Student: What surface does this minibinder cover on its target, a bacterial cyclic nucleotide-binding domain-containing protein?

The target sequence is: MRYLSHAVLHAGQVYRQSLVAIVDGKVEVSRFDREEHSTVFVSGLVAVVADNRVTNVNIGQLDRIVKTAPLVETAILRAMRYMKGRSLFVNAGDVPRLIVLQR

The starting binder, 69 residues long, is: MEEELLKEIYELIEEILKNDKDPEEARSIAKQLTSLAKRTMKSNLPKKERINDLKFMILFLRKRIESNQ

Tutor: It covers a patch of strands and loops. The target's strands present the hydrophobic Leu4 and Phe41, while its loops contribute Phe32 and Leu71, the polar His6, His37 and Ser43, and the charged Glu35 and Arg103. The binder meets them mainly with its second and third helices. All structures and outcomes here come from computation rather than experiment.

Student: How does the binder variant Glu49Tyr stack up against the starting design?

Tutor: It is predicted to fall far behind. Glu49, in the third helix, rests against the target's Leu71, hydrogen-bonds to the backbone of its Val72 and forms a salt bridge with its Arg103. With tyrosine, no reliable bound arrangement emerges. A bulky neutral ring probably cannot stand in for the carboxylate.

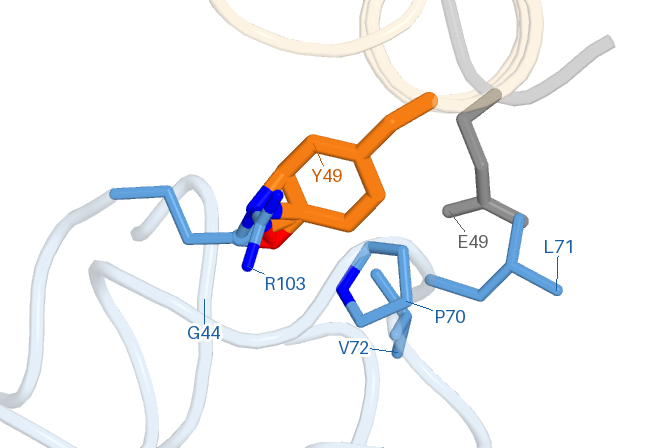
Glu49Tyr is shown with the old side chain in gray, the new one in orange, and target residues including Leu71, Val72 and Arg103 in blue. Each close-up shows one of several predicted models, with close polar atoms joined by dashes; the text follows the consensus of the predictions, so the two can differ.

Student: Is Pro46Arg/Leu59Pro a gain or a loss for binding?

Tutor: A heavy predicted loss. The binder's loop residue Pro46 lies against target Pro70, and its Leu59 against target Phe32, but the variant cannot be placed with confidence. Proline may disrupt the third helix, though either change could be responsible.

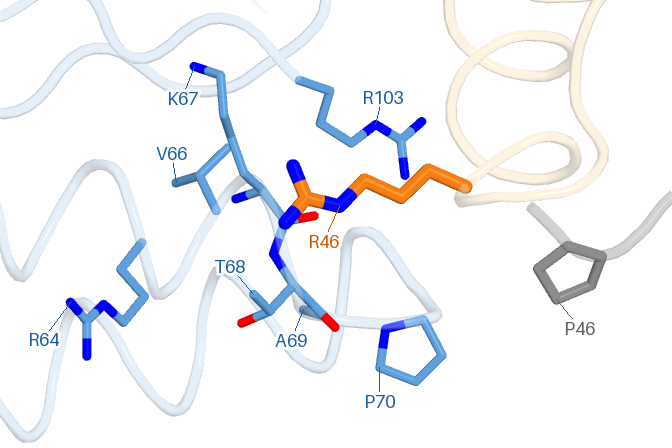
Pro46Arg is overlaid on the earlier design's pose, near target Ala69, Pro70 and Arg103.

Student: Does Leu45Glu improve, impair or maintain binding?

Tutor: It is expected to impair it severely. Leu45, in the same binder loop, only grazes the target's Ala69, Pro70 and Arg103, yet glutamate leaves the binder's placement uncertain. Such light contacts do not explain so large an effect.

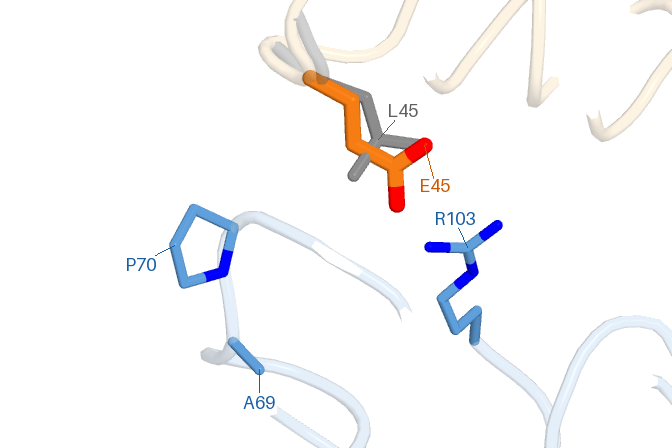
Leu45Glu is overlaid on the earlier design's pose, beside target Ala69, Pro70 and Arg103.

Student: How does Ser28Ala compare with the starting design?

Tutor: It comes out ahead in the prediction and becomes the working design. Neither side chain keeps a steady contact with the target, so the interface offers no explanation. Alanine favors helices more than serine does and may steady the second helix.

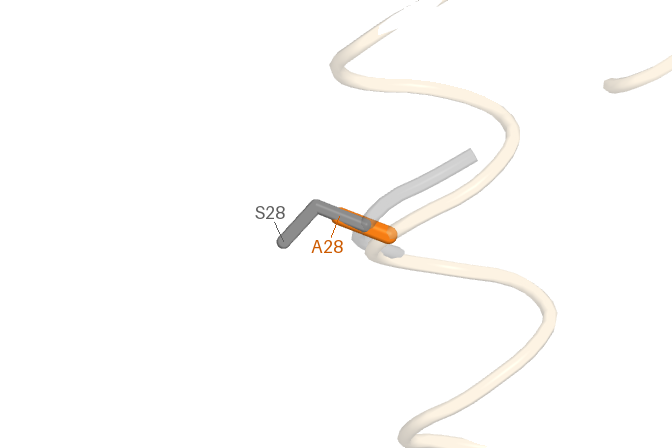
Ser28Ala is shown with no target residue close enough to draw.

Student: Would you call Gln32Asn a gain or a loss?

Tutor: A large predicted gain, and it is carried forward. Both amides hydrogen-bond from the second helix to the backbone of target Phe41. Asparagine is one carbon shorter and may hold that bond with less flexibility to give up. Elsewhere, binder Glu25 picks up packing against target His37.

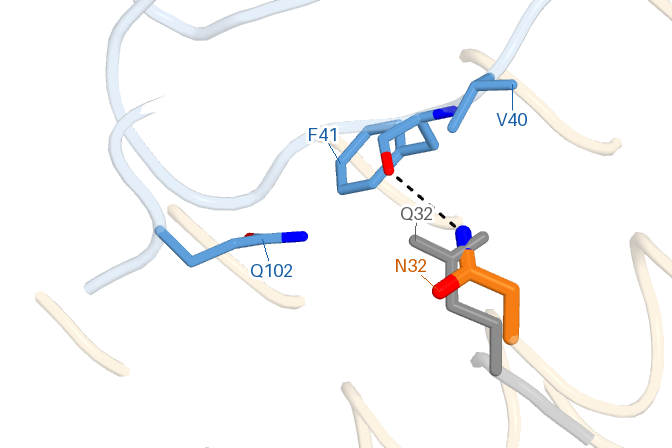
Gln32Asn appears beside target Val40, Phe41 and Gln102.

Student: What is your estimate for Asn32Leu/Leu45Phe?

Tutor: It greatly impairs modelled binding. Leucine's side chain cannot hydrogen-bond to the backbone of target Phe41 and only brushes that residue. The new phenylalanine leans on target Arg103, but packing is lost between binder Glu25 and target His37, and between binder Phe60 and target Glu35. The missing amide is a plausible cause, although the two changes are not separated.

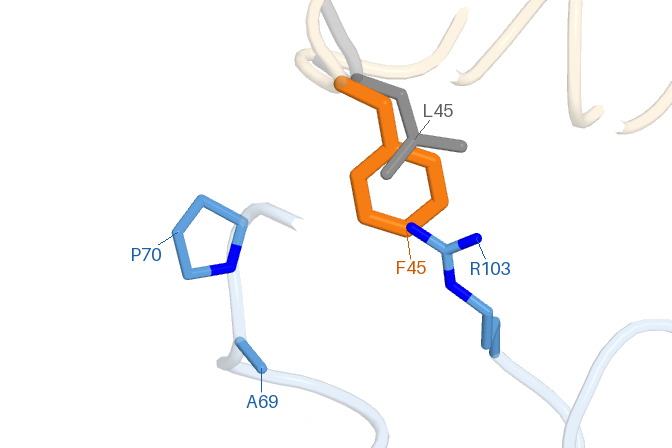
Leu45Phe is shown with target Ala69, Pro70 and Arg103.

Student: Where does Leu33Val stand against the working design?

Tutor: Far behind it, by prediction. Leu33 reaches from the second helix to target Phe41, whereas valine makes no lasting contact. Valine is still hydrophobic, but is probably too short, and its branching near the backbone suits a helix less well.

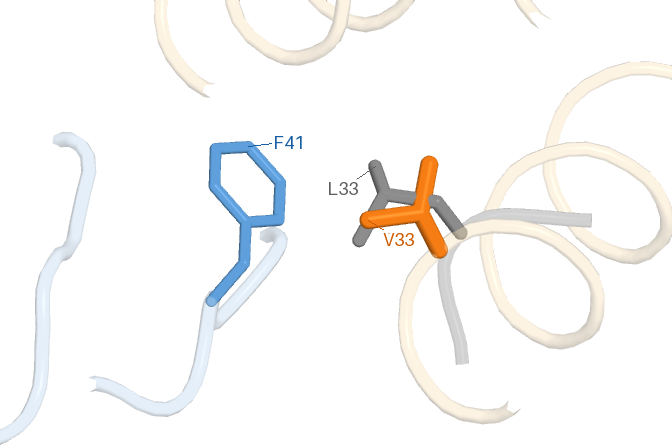
Leu33Val appears with target Phe41.

Student: Does Glu25Asp/Leu36Ala amount to a gain or a loss?

Tutor: A computed gain, so both second-helix changes join the working design. Asp25 keeps the hydrogen bond to the backbone of target Ser38, gives up contact with target His37, and no longer holds a negative charge close to target Glu35. Ala36 still touches the target's Phe41 but not its Ser43.

Elsewhere, the binder's Asn32, Pro46 and Phe60 gain packing against the target's Phe41, Pro70 and Phe32, respectively, while binder Arg39 loses its bond to the backbone of target Arg103. Reduced repulsion may help, but neither change can take the credit alone.

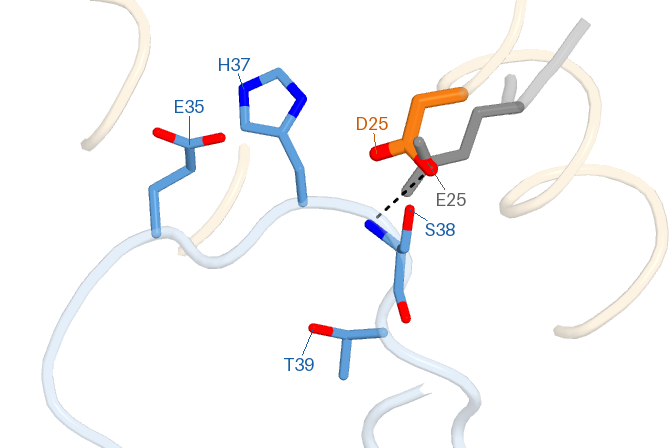
Glu25Asp is shown among target Glu35, His37, Ser38 and Thr39.

Student: Is Leu45Tyr likely to improve, impair or maintain binding?

Tutor: It is predicted to impair it. Tyrosine lies against target Arg103, as leucine now does. Around it, binder Pro46 shifts from the target's Pro70 to its Leu71, binder Asn32 loses its packing with target Phe41, and binder Asp53 loses its salt bridge to target Arg103. The ring may nudge the binder into a poorer fit.

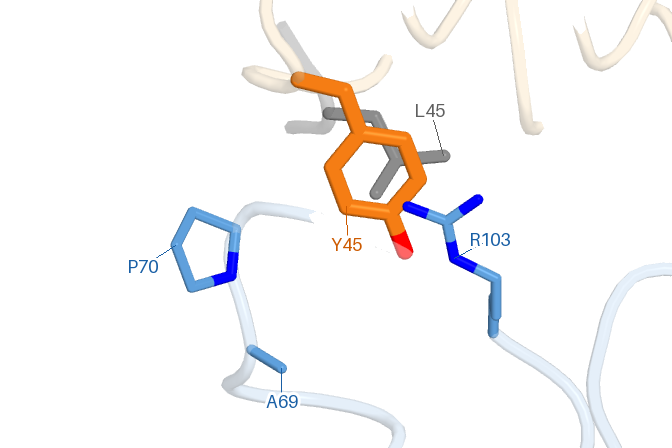
Leu45Tyr appears near target Ala69, Pro70 and Arg103.

Student: How does Lys63Tyr/Arg64Tyr measure up to the working design?

Tutor: It trails in predicted binding. Near the end of the third helix, Tyr63 keeps lysine's contact with target Phe32 and adds target Asp33, while Tyr64 loses arginine's contact with target Glu35. Removing two positive charges beside this acidic loop may cost more than the rings return.

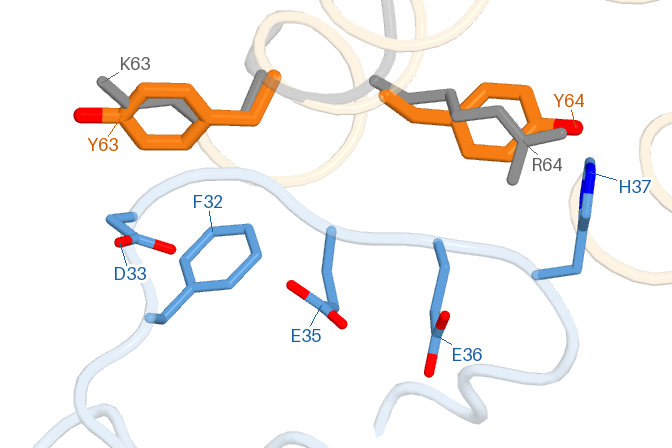
Lys63Tyr/Arg64Tyr is shown with target residues including Phe32, Asp33 and Glu35.

Student: In your view, is Asp25Tyr a gain or a loss?

Tutor: Seemingly neither: the prediction is a wash, and Asp25 stays. Tyrosine trades the bond to target Ser38 for hydrogen bonds to the target's Glu35 and the backbone of its His37 and Thr39, and nestles against its Glu35, His37 and Ser38. Binder Arg64 also gains a bond to the backbone of target Glu35. Extra contacts need not make a better design.

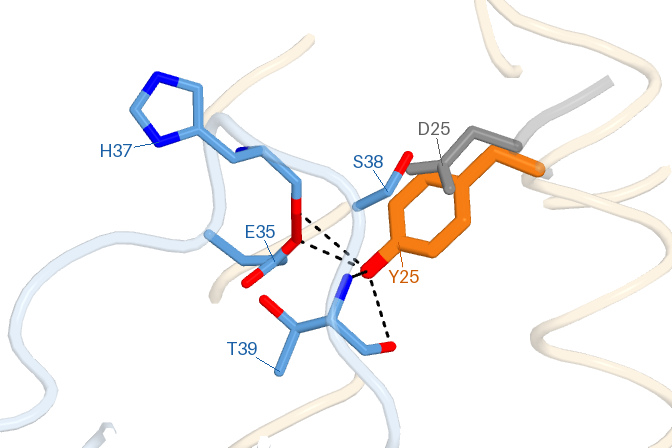
Asp25Tyr appears among target Glu35, His37, Ser38 and Thr39.

Student: What would you expect Leu45Trp to do?

Tutor: It improves predicted binding and enters the working design. Like leucine, tryptophan rests on target Arg103. Binder Asp53 gains packing against the target's His6 and Ser43 but loses its salt bridge to target Arg103, and binder Pro46 leaves target Pro70. The broad indole may cover arginine better than leucine or tyrosine can, though the contacts alone do not settle that.

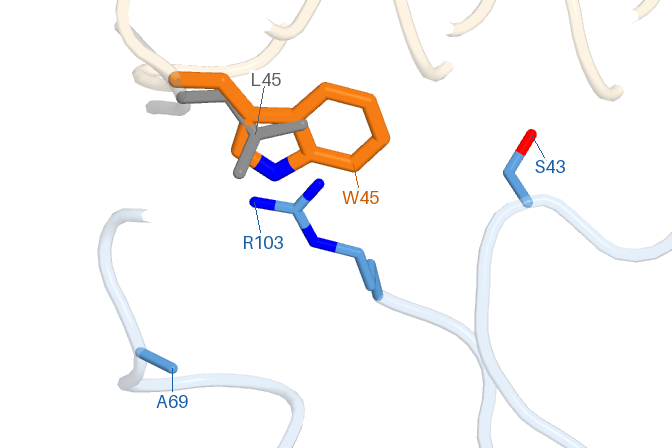
Leu45Trp is shown beside target Ser43, Ala69 and Arg103.

Student: How does Phe60Glu stack up against that design?

Tutor: It is computed to be far behind. From the third helix, Phe60 sits against the target's Leu4, Phe32, Thr39 and Phe41. With glutamate there is no dependable model of the complex, probably because a charge is costly to bury in this largely nonpolar patch.

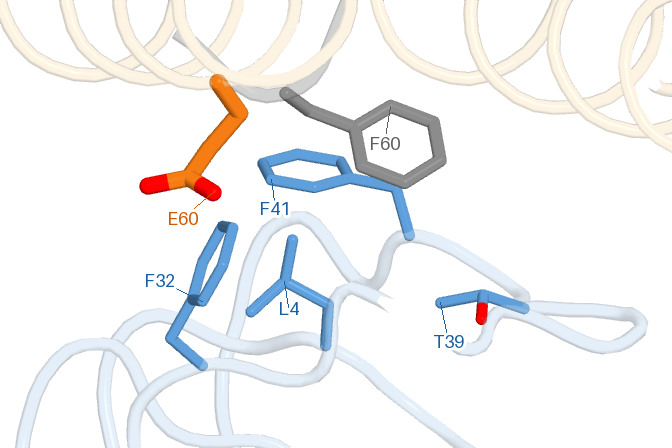
Phe60Glu appears among target Leu4, Phe32, Thr39 and Phe41.

Student: Is Thr40Asn/Phe56Ile a gain or a loss?

Tutor: A large loss in modelled binding. Phe56, in the third helix, spans the target's Leu4, Ser5, His6, Gln17 and Phe41, and isoleucine keeps only the last two. In the second helix, Asn40 drops threonine's faint contact with target Ser43, and binder Asp53 stops packing there too. Losing the ring looks the likelier cause, but that change is not isolated.

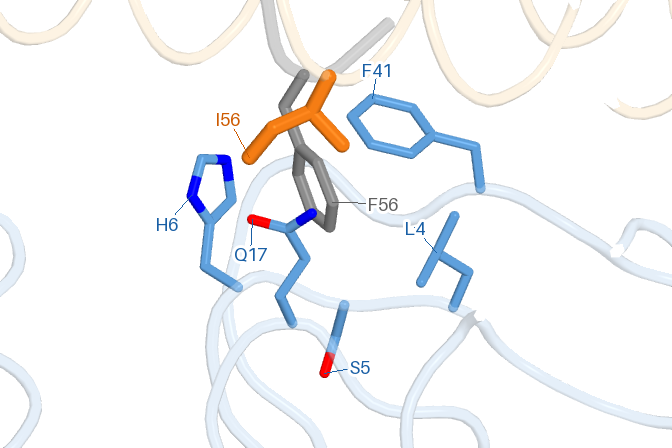
Phe56Ile is shown with target Leu4, Ser5, His6, Gln17 and Phe41.

Student: Would Glu49Lys/Asp53Tyr improve, impair or maintain binding?

Tutor: It is expected to impair it sharply. Binder Glu49 engages the target's Leu71, Val72 and Arg103, while Asp53, a helical turn away, hydrogen-bonds to the target's His6 and Ser43. The variant finds no convincing position on the target. Lysine may repel the arginine, tyrosine may crowd the polar site, or both.

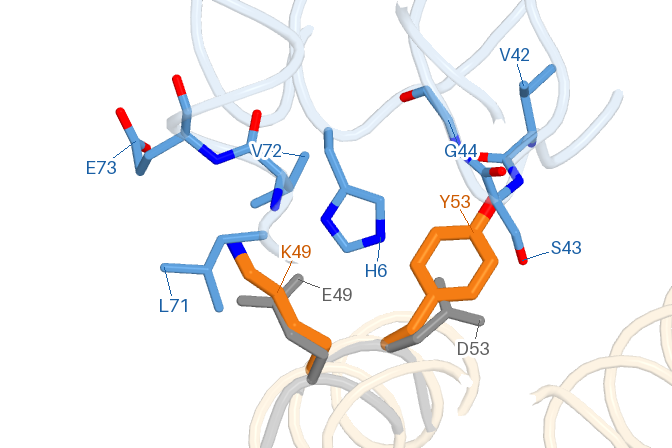
Glu49Lys/Asp53Tyr is overlaid on the earlier design's pose, near target His6, Ser43, Leu71 and Val72.

Student: How does Asn32Asp compare with the working design?

Tutor: It lands far behind in the prediction. Binder Asn32 touches target Phe41 and bonds to its backbone, whereas aspartate holds no steady contact. Binder Asp53 also loses packing with target Ser43. Asparagine and aspartate are nearly the same shape, so the amide's ability to donate a hydrogen bond, or its neutrality, probably matters.

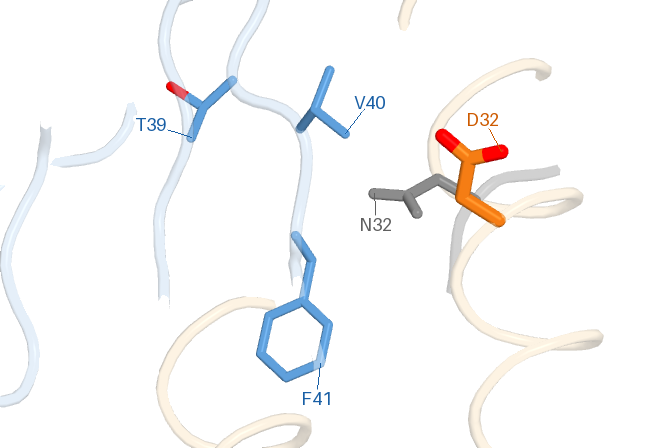
Asn32Asp appears beside target Thr39, Val40 and Phe41.

Student: Would you count Asp22Asn as a gain or a loss?

Tutor: Neither, as predicted binding is about level, so Asp22 remains. This binder loop residue hydrogen-bonds to target His37 and rests against it, while asparagine only skims it. That contact seems to contribute little.

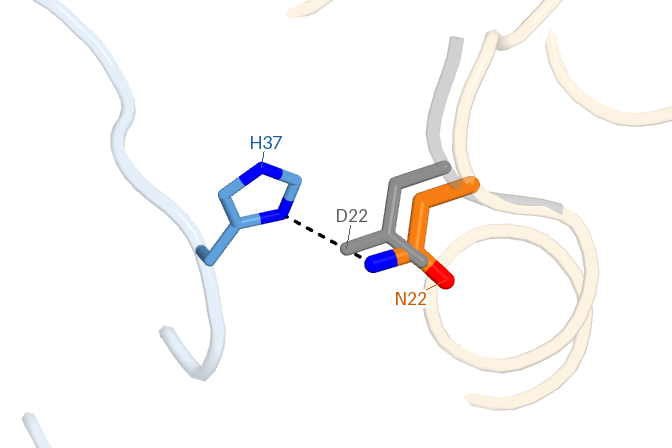
Asp22Asn is shown with target His37.

Student: What is your estimate for Leu33Glu?

Tutor: It strongly impairs computed binding. Binder Leu33 gives target Phe41 a nonpolar partner, and with glutamate the binder's position becomes unclear. Together with the valine variant, this suggests that the site needs both reach and hydrophobicity.

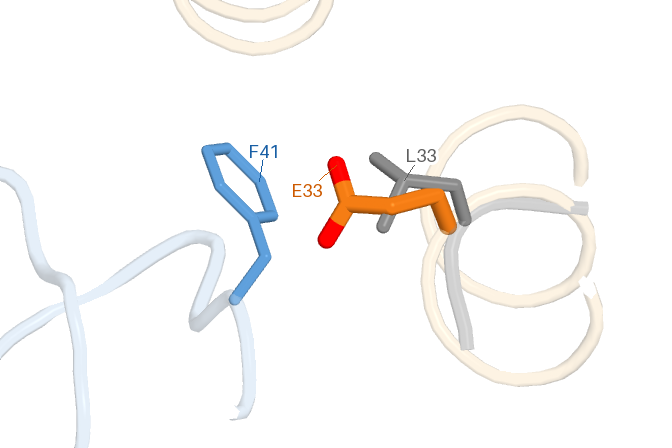
Leu33Glu is overlaid on the earlier design's pose, beside target Phe41.

Student: Which design is best overall?

Tutor: The one carrying Glu25Asp/Ser28Ala/Gln32Asn/Leu36Ala/Leu45Trp. It is predicted to bind far better than the start, and its interface is modelled with confidence.

Its sequence is: MEEELLKEIYELIEEILKNDKDPEDARAIAKNLTSAAKRTMKSNWPKKERINDLKFMILFLRKRIESNQ

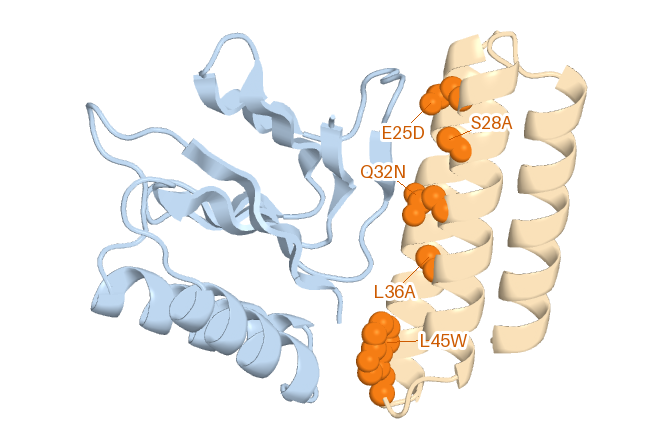
The whole final complex shows the target in pale blue and the binder in pale orange, with side chains that differ from the start as orange spheres.

Student: So what does this target want from a binder?

Tutor: The predictions favor a hydrophobic cluster around target Phe41, built from the binder's Leu33, Ala36, Phe56, Met57 and Phe60, with the two rings also reaching target Leu4. Beside it they favor a short neutral amide, binder Asn32, bonding to the target's backbone. They also favor keeping the binder's Glu49 for target Val72 and Arg103, and its Asp53 for target His6 and Ser43, although binder positions 36, 53 and 56 are changed only in pairs and Met57 is never varied.

At binder position 45, tryptophan does best against target Arg103, while tyrosine does worse than leucine. Alanine is preferred to serine at binder position 28, and positions 22 and 25 allow some variety. On the binder, the predictions argue against acidic side chains at 32, 33, 45 or 60, shortening Leu33, replacing Glu49 with a ring, and swapping both positive residues at 63 and 64 for tyrosine.